The target is a DUF1810 family protein from Segatella, possibly a single domain of it.

Target sequence: MTKVVFGREIVPFDTEEEWEKFWERESGRPSRHIRAQDSWNTYNTALQEIKNGKKETHWMWFIFPQMASLGKSFKSKYYGFNRIIDANAYLCHPITGNRLIECTEAFLNQPNSAYEVFGNDVIKFRSCMLLFDARCDNKDNPFRKVLIREHWLF

Starting minibinder: MSAEEQLLFAILELVDDEAGNYDNYGIAEFEDQLFDAWDEFEDQLDENDDDEDKKDAKEEFIESLEEAVKESGAFDDEDIEELYELIKSFFQ

Predicted structure:
Amino acid sequence: MTKVVFGREIVPFDTEEEWEKFWERESGRPSRHIRAQDSWNTYNTALQEIKNGKKETHWMWFIFPQMASLGKSFKSKYYGFNRIIDANAYLCHPITGNRLIECTEAFLNQPNSAYEVFGNDVIKFRSCMLLFDARCDNKDNPFRKVLIREHWLF
Amino acid sequence: MSAEEQLLFAILELVDDEAGNYDNYGIAEFEDQLFDAWDEFEDQLDENDDDEDKKDAKEEFIESLEEAVKESGAFDDEDIEELYELIKSFFQ
């Protein structure tokens, strides 16, 4: 039995496998990240906290996203990418890609370690840097510079 | 994935699809309420082992979703009704 909600056809799912297939089709879109970044002046707050060397508010999931499979929390799955092509789209998008690069460069331009800046969220930051370094053919990219500086590569 | 997690993803996906039609602050506030409801629900599940207490937590979660829809201010009446029907359909 199908239902139409917000003009979209929704099909009740009998198994976890069917739900996972549906979710992979519908997830990983940049619009949710842009909305979160644009809400409540959050992007500018995140950028300033990184420049100041200490994350003090909650924005990790959508400023430095990772693959959804790495996260256990609802937000980690909601903002995470289900497919590599979704991460590629994020990096190539003129808004989200430029913001990711800007935040990564802001980290590189301040003196504290990733642990000092991100605390317990450092694992999410590392996962993000690994993901996006792997998306770049040019290995003189900011994500690899982070991995080198933090000794996560060498 | 639990029925509650599937419901929350379904609500958020529908909101994401319609966000351009509505005020961004209203949408963001609604999303924050949903995330808060989920966090409270998870805490209750982690703190309770008894099936009856877990049933109560599920009912409280559903009530929190309905309250967030009621308080949102982000949607017109037709979309509010559709959100309520979505919530009801997952737990009928």
């Amino acid at each position: 039995m199908t239902k139409v909600v917000f003009g979209r056809e929704i099909v009740p799912f009998d198994t976890e496998e069917e739900w996972e297939k549906f979710w992979e089709r519908e997830s990983g879109r940049p619009s949710r990240h842009i909305r979160a970044q644009d809400s409540w002046n959050t992007y500018n707050t995140a950028l300033q906290e990184i420049k100041n060397g200490k994350k003090e508010t909650h924005w990790m999931w959508f400023i430095f996203p990772q693959m959804a499979s790495l996260g256990k929390s609802f937000k980690s799955k909601y903002y995470g990418f289900n497919r590599i092509i979704d991460a590629n789209a994020y990096l190539c998008h003129p808004i989200t890609g430029n913001r990711l690069i800007e935040c990564t460069e802001a980290f590189l331009n301040q003196p504290n370690s990733a642990y000092e800046v991100f605390g317990n969220d450092v694992i999410k930051f590392r996962s993000c840097m690994l993901l996006f370094d792997a998306r770049c053919d040019n290995k003189d990219n900011p994500f690899r510079k982070v991995l080198i500086r933090e000794h996560w590569l060498f | 994935m639990s029925a509650e997690e599937q419901l929350l993803f379904a609500i958020l996906e529908l909101v994401d699809d319609e966000a351009g039609n509505y005020d961004n602050y209203g949408i963001a506030e609604f999303e924050d309420q949903l995330f808060d409801a989920w966090d409270e629900f998870e805490d209750q599940l982690d703190e309770n082992d008894d099936d009856e207490d877990k049933k109560d937590a599920k009912e409280e979660f559903i009530e929190s979703l309905e309250e967030a829809v009621k308080e949102s201010g982000a949607f017109d009446d037709e979309d509010i009704e559709e959100l309520y029907e979505l919530i009801k359909s997952f737990f009928q």

All structures and binding outcomes here are computed predictions, not measurements.

Round 1 makes L8M, D16G and L83A, which I'd call a heavy loser in predicted binding. In the binder's first helix, Asp16 forms salt bridges with the target's Arg32 and Arg35, whereas Gly16 only grazes Arg35. Met8 still meets the target's Phe74, and position 83 stays off the interface. The binder shifts, and its Glu5 leaves Phe74. The lost charge pairing is a plausible cause, though the replacements are not tested separately.

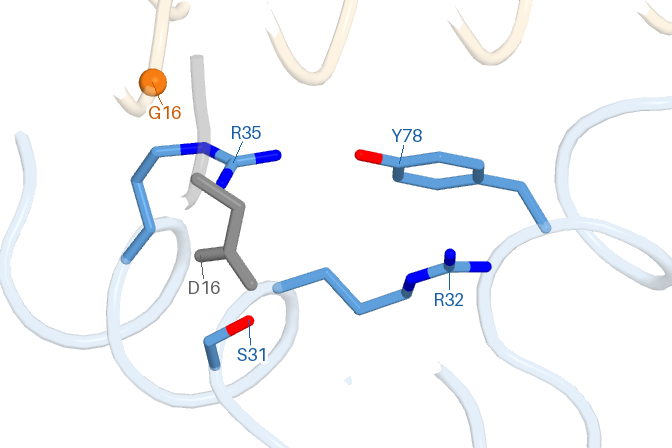
D16G near the target's Arg32 and Arg35, with the old side chain gray, the new one orange and target residues blue. Only one of the repeated predictions is pictured each time, with dashes for its possible hydrogen bonds; the discussion ignores those that don't recur across predictions.

Round 2 makes D32F, after which the binder is predicted to bind more tightly. Asp32, in its second helix, hardly reaches the target's Trp40, a loop residue. Phe32 rests against that tryptophan, and the pose adjusts. A broad indole ring probably suits an aromatic neighbor better than a small, charged one. D32F enters the working design.

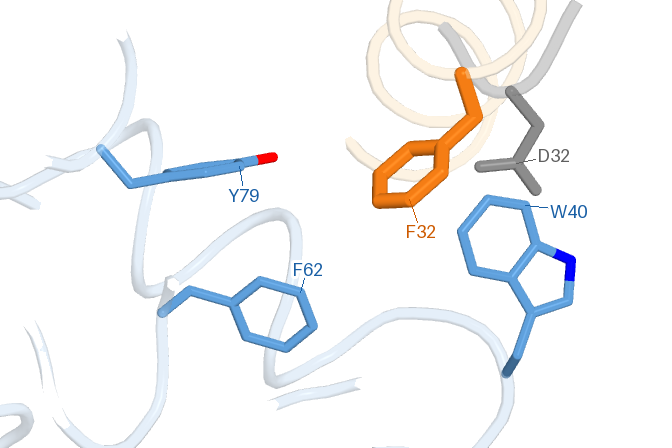
D32F with the target's Trp40, Phe62 and Tyr79.

The thing to know about round 3, with L8E, Y25V and F35Q, is that it greatly weakens the predicted interaction. In the working design, Leu8 lies against the target's Phe74, Tyr25 hydrogen-bonds to its Trp40, and Phe35 nestles among its Phe74, Lys75, Tyr78 and Tyr79. The variant cannot be placed reliably. Polar groups at positions 8 and 35 would poorly match these largely aromatic surroundings, and valine cannot offer tyrosine's hydrogen bond, so each change is suspect.

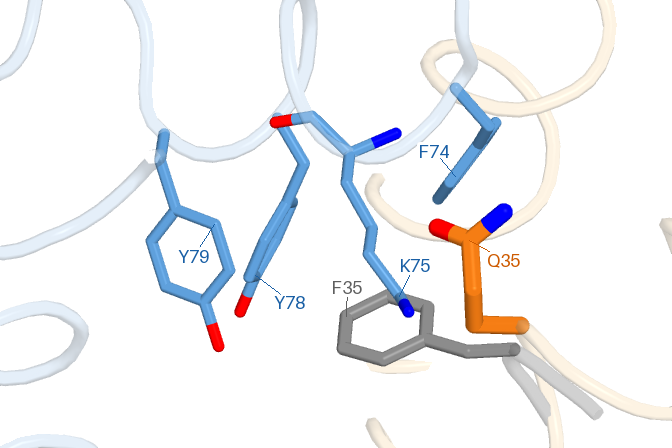
F35Q, laid onto the earlier design's pose, with the target's Phe74, Lys75, Tyr78 and Tyr79.

Round 4 puts D39Q on the binder, and predicted binding goes down against the working design. Asp39, in the second helix, just brushes the target's Lys75, while Gln39 makes no lasting contact. The binder's Phe32 gains a contact with the target's Ala36, without making up the difference. Even a loosely placed carboxylate can attract a lysine, which may be what the neutral amide gives up.

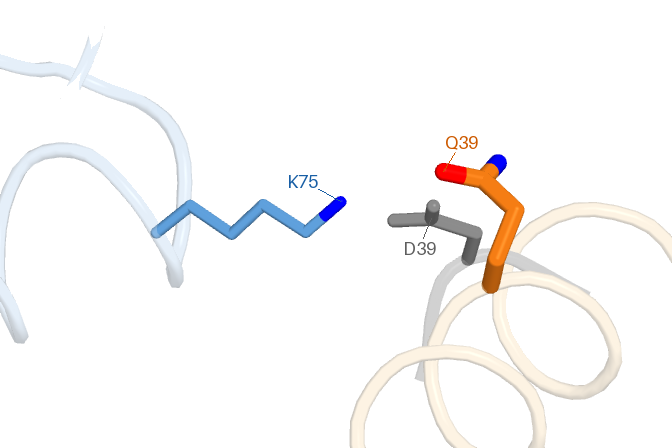
D39Q beside the target's Lys75.

In round 5, our model suggests that A28W severely hinders recognition of the target. The binder's Ala28 sits against the target's Trp40, and Trp28 reaches Ala36 and Ser39 as well. However, the pose moves: the binder's Tyr25 loses the target's Ser39, while its Ala19 meets Arg35. The likely reading is that the helix approaches closely here, and a bulky ring forces a poorer fit despite touching more.

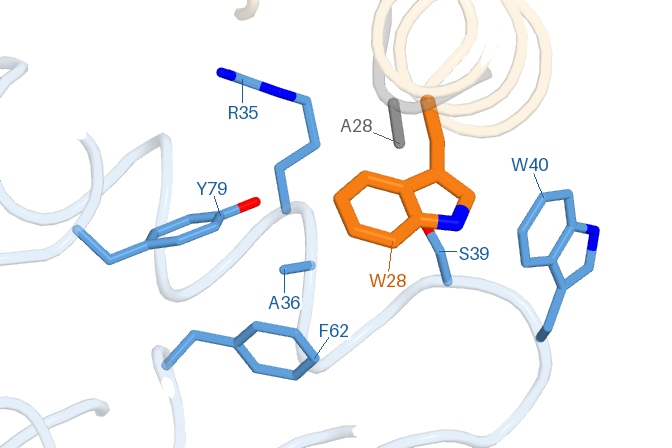
A28W with the target's Ala36, Ser39 and Trp40.

Round 6 sets E5D, E13D and E31P against the working design, and the predicted advantage goes heavily to the working design. The binder's Glu5, Glu13 and Glu31 pair with the target's Lys77, Arg32 and Arg35, respectively, and Glu31 also hydrogen-bonds to Tyr78. No dependable pose emerges for the variant. Aspartate keeps the charge but shortens the reach, while proline removes the charge and may kink the second helix. Their separate effects are unknown.

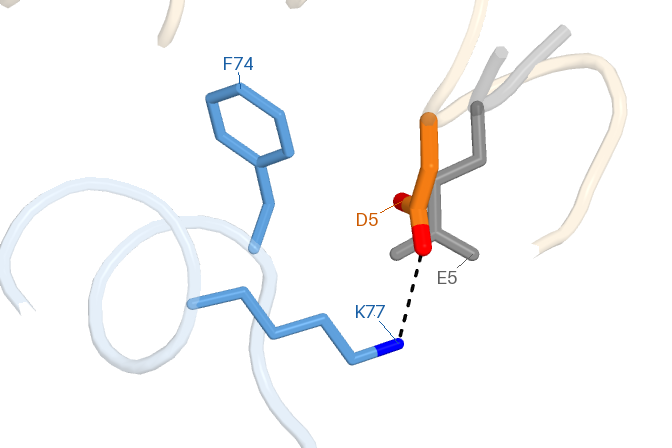
E5D with the target's Phe74 and Lys77.

Round 7 makes E13R, which I'd call a loser for predicted binding. Reversing the charge removes the binder's salt bridge to the target's Arg32. In the shifted pose, Arg13 lies against the target's Phe22, Arg25 and Glu26 and hydrogen-bonds to the Arg25 backbone, but sits near the like charges of Arg8 and Arg25. The binder's Met1 and Gln6 also find the target's Trp19. These new contacts apparently do not repay the loss of the original arrangement.

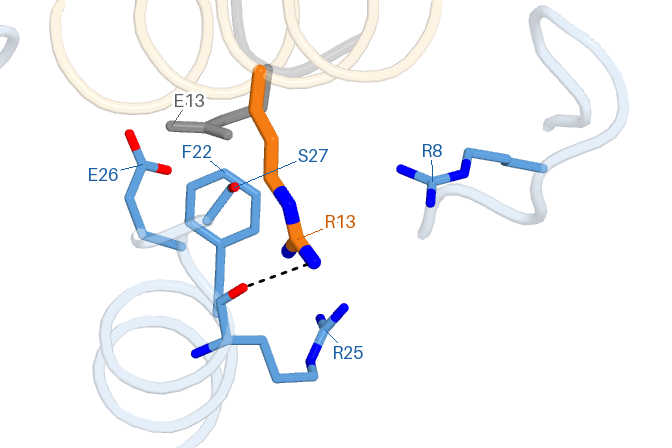
E13R, with the old binder laid onto the new pose, near the target's Arg8, Phe22, Arg25 and Glu26.

After round 8's L12T, F32M and F35H, the binder is expected to bind far more loosely. Leu12 normally covers the target's Phe74 and Tyr78, Phe32 its Trp40, and Phe35 the site around Tyr78 and Tyr79. The variant's placement is too uncertain to read contacts from. Threonine and histidine are more polar than what they replace, and methionine lacks a ring, so packing may suffer in several places at once.

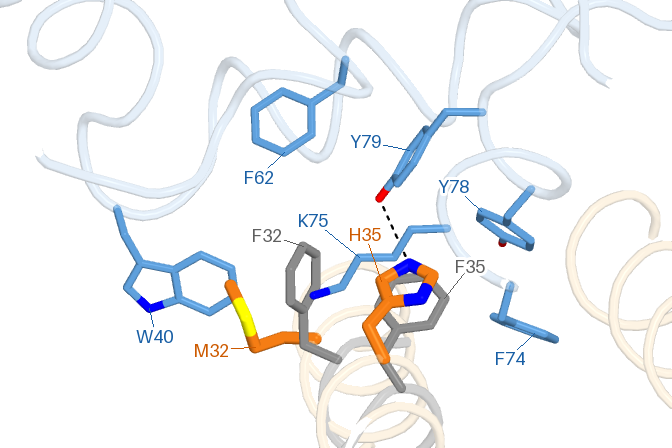
F35H and F32M with the target's Trp40, Phe74, Tyr78 and Tyr79.

The thing to know about round 9, with E5D, L12M and F35M, is that it sharply weakens the modelled interaction. Both methionines keep their predecessors' partners, but Asp5 loses Glu5's hold on the target's Lys77 and Phe74. The binder shifts and its Phe9 leaves Phe74, Lys77 and Tyr78, although its Phe32 gains the target's Phe62 and its Asp39 pairs with Lys75. Loosening of the first helix may explain the result, but no single replacement can be blamed.

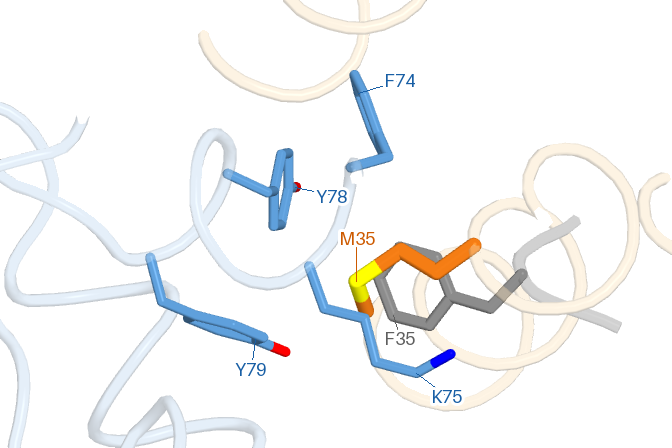
F35M with the target's Phe74, Lys75, Tyr78 and Tyr79.

Round 10 puts A3P, F9M and W38Y on the binder, and predicted binding goes up. Position 3, at the start of the first helix, stays clear of the target. Met9 keeps Phe9's contacts with the target's Phe74, Lys77 and Tyr78, and Tyr38 meets Phe74 as Trp38 does. The binder's Asp39 gains a salt bridge to Lys75. Slimmer side chains may let the helices settle more comfortably around Phe74, but the credit belongs to the set. All three join D32F in the working design.

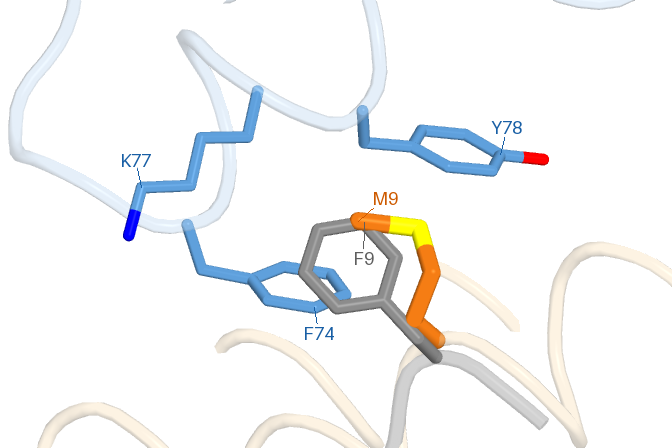
F9M with the target's Phe74, Lys77 and Tyr78.

In round 11, our model suggests that G20S, N24S and E29Q leave recognition about the same. On the binder, Ser20 begins to graze the target's Arg29, Ser24 keeps only a trace of Asn24's contact with Arg35, and Gln29 lies more fully against Trp40 than Glu29 does. These positions may be tolerant, or small gains and losses may cancel. The working design is unchanged.

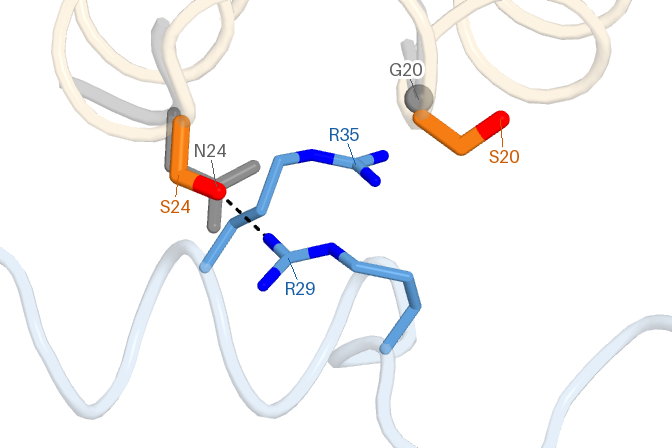
N24S and G20S near the target's Arg29 and Arg35.

Round 12 compares V15A, D46K and S64D with the working design, which holds the predicted advantage. These positions, in the binder's first, second and third helices, make no steady contact with the target before or after. Its Ala28 does pick up the target's Arg35, but the contacts do not explain the decline.

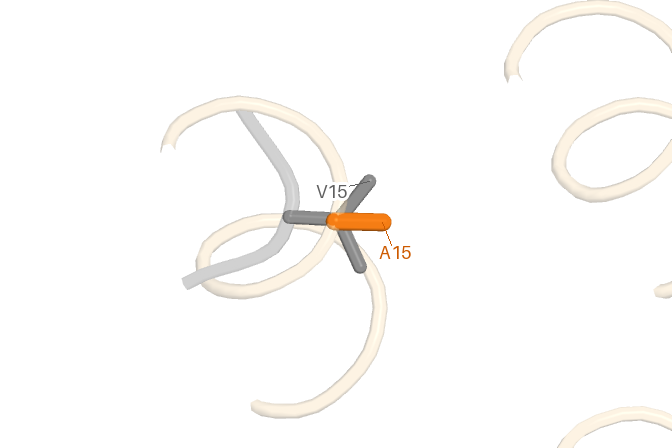
V15A, with no target residue close enough to draw.

Round 13 makes Y25F, F32L and F35Y, and I'd call it a heavy loser in predicted binding. The variant has no trustworthy pose. On the binder, Phe25 lacks the hydroxyl available to bond with the target's Trp40, Leu32 removes the ring lying against Ala36 and Trp40, and Tyr35 adds a hydroxyl to a closely surrounded site. Any of these seemingly conservative changes could contribute.

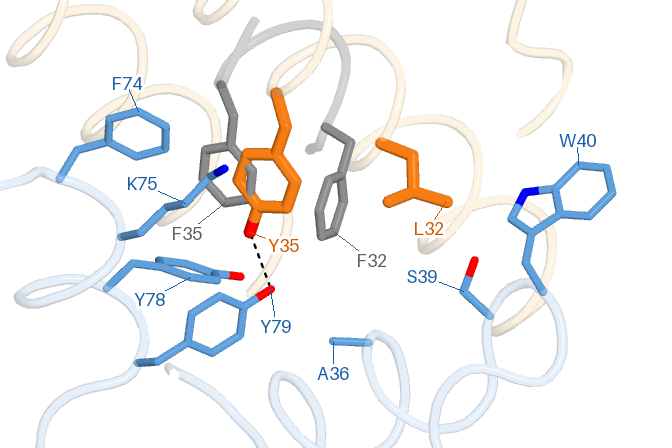
F35Y and F32L with the target's Ala36, Trp40, Tyr78 and Tyr79.

After E31F in round 14, the binder is predicted to bind much more loosely. Glu31 links the binder's second helix to the target's Arg35 through a salt bridge and to Tyr78 through a hydrogen bond. Phenylalanine can form neither, and the variant cannot be positioned with confidence. This lone replacement points to a need for the carboxylate, consistent with the earlier variant containing E31P.

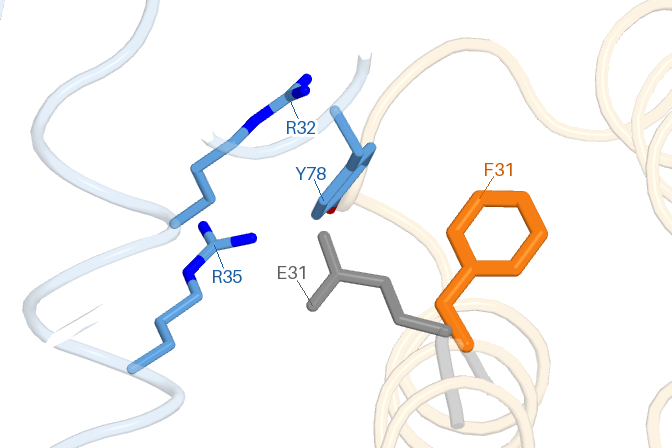
E31F with the target's Arg32, Arg35 and Tyr78.

The thing to know about M9Y, in round 15, is that it greatly weakens the predicted interaction. The binder's Met9 touches the target's Phe74, Lys77 and Tyr78, but Tyr9 keeps only Phe74. The binder's Asp16 also stops packing against Arg32, while its Glu29 gains Trp40. Since phenylalanine reaches all of methionine's partners in earlier designs, the ring alone is an unlikely culprit. The hydroxyl's added length and polarity may be the trouble.

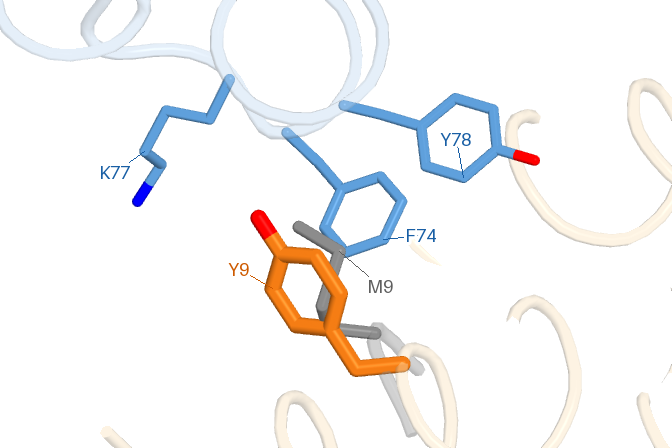
M9Y with the target's Phe74, Lys77 and Tyr78.

Round 16 puts F35L on the binder, and predicted binding goes down. Leu35 keeps the target's Phe74, Lys75 and Tyr79 but loses Tyr78. Elsewhere, the binder's Ala28 trades Trp40 for Arg35, and its Asp16 no longer packs against Arg32. Leucine is hydrophobic, but probably lacks the flat, extended shape that fills this site.

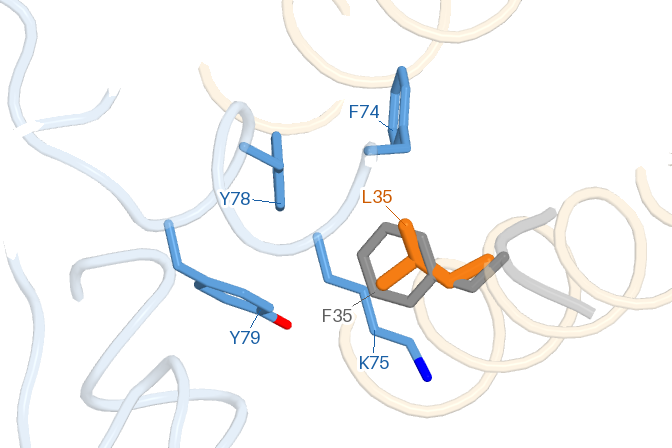
F35L with the target's Phe74, Lys75, Tyr78 and Tyr79.

The best design overall comes from round 10 and carries A3P, F9M, D32F and W38Y. It is predicted to bind far better than the starting design, with a confidently modelled interface.

Final sequence: MSPEEQLLMAILELVDDEAGNYDNYGIAEFEFQLFDAYDEFEDQLDENDDDEDKKDAKEEFIESLEEAVKESGAFDDEDIEELYELIKSFFQ

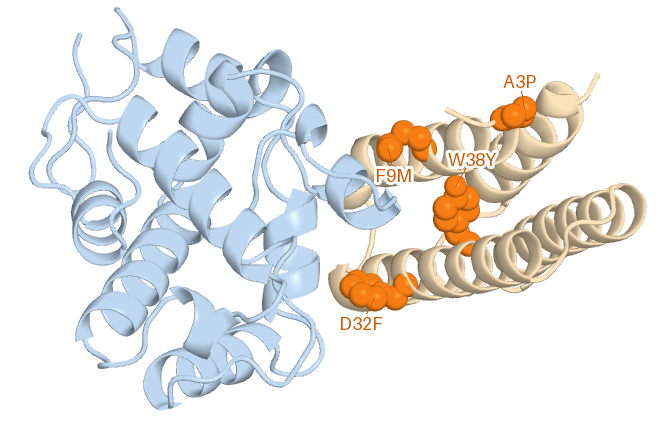
The final complex, with the target pale blue, the binder pale orange and side chains that differ from the start as orange spheres.

For this target, the predictions favor a hydrophobic face spanning the binder's first two helices. Leu8, Met9, Leu12, Phe35 and Tyr38 gather around the target's helical Phe74, with Met9, Leu12 and Phe35 also reaching Tyr78. Position 35 does best with phenylalanine, although only leucine is tested there alone. At the target's Trp40 loop, the favored binder has an aromatic ring at 32, a small residue at 28 and a hydrogen-bonding tyrosine at 25.

The predictions also favor acids facing the target's basic residues: Glu5 for Lys77, Glu13 for Arg32, Asp16 for Arg32 and Arg35, Glu31 for Arg35, and Asp39 for Lys75. Single replacements support this at binder positions 13, 31 and 39, while the evidence at 5 and 16 comes from combined changes. The predictions argue against removing or reversing those charges, putting great bulk at 28 or tyrosine at 9, and making the hydrophobic face more polar.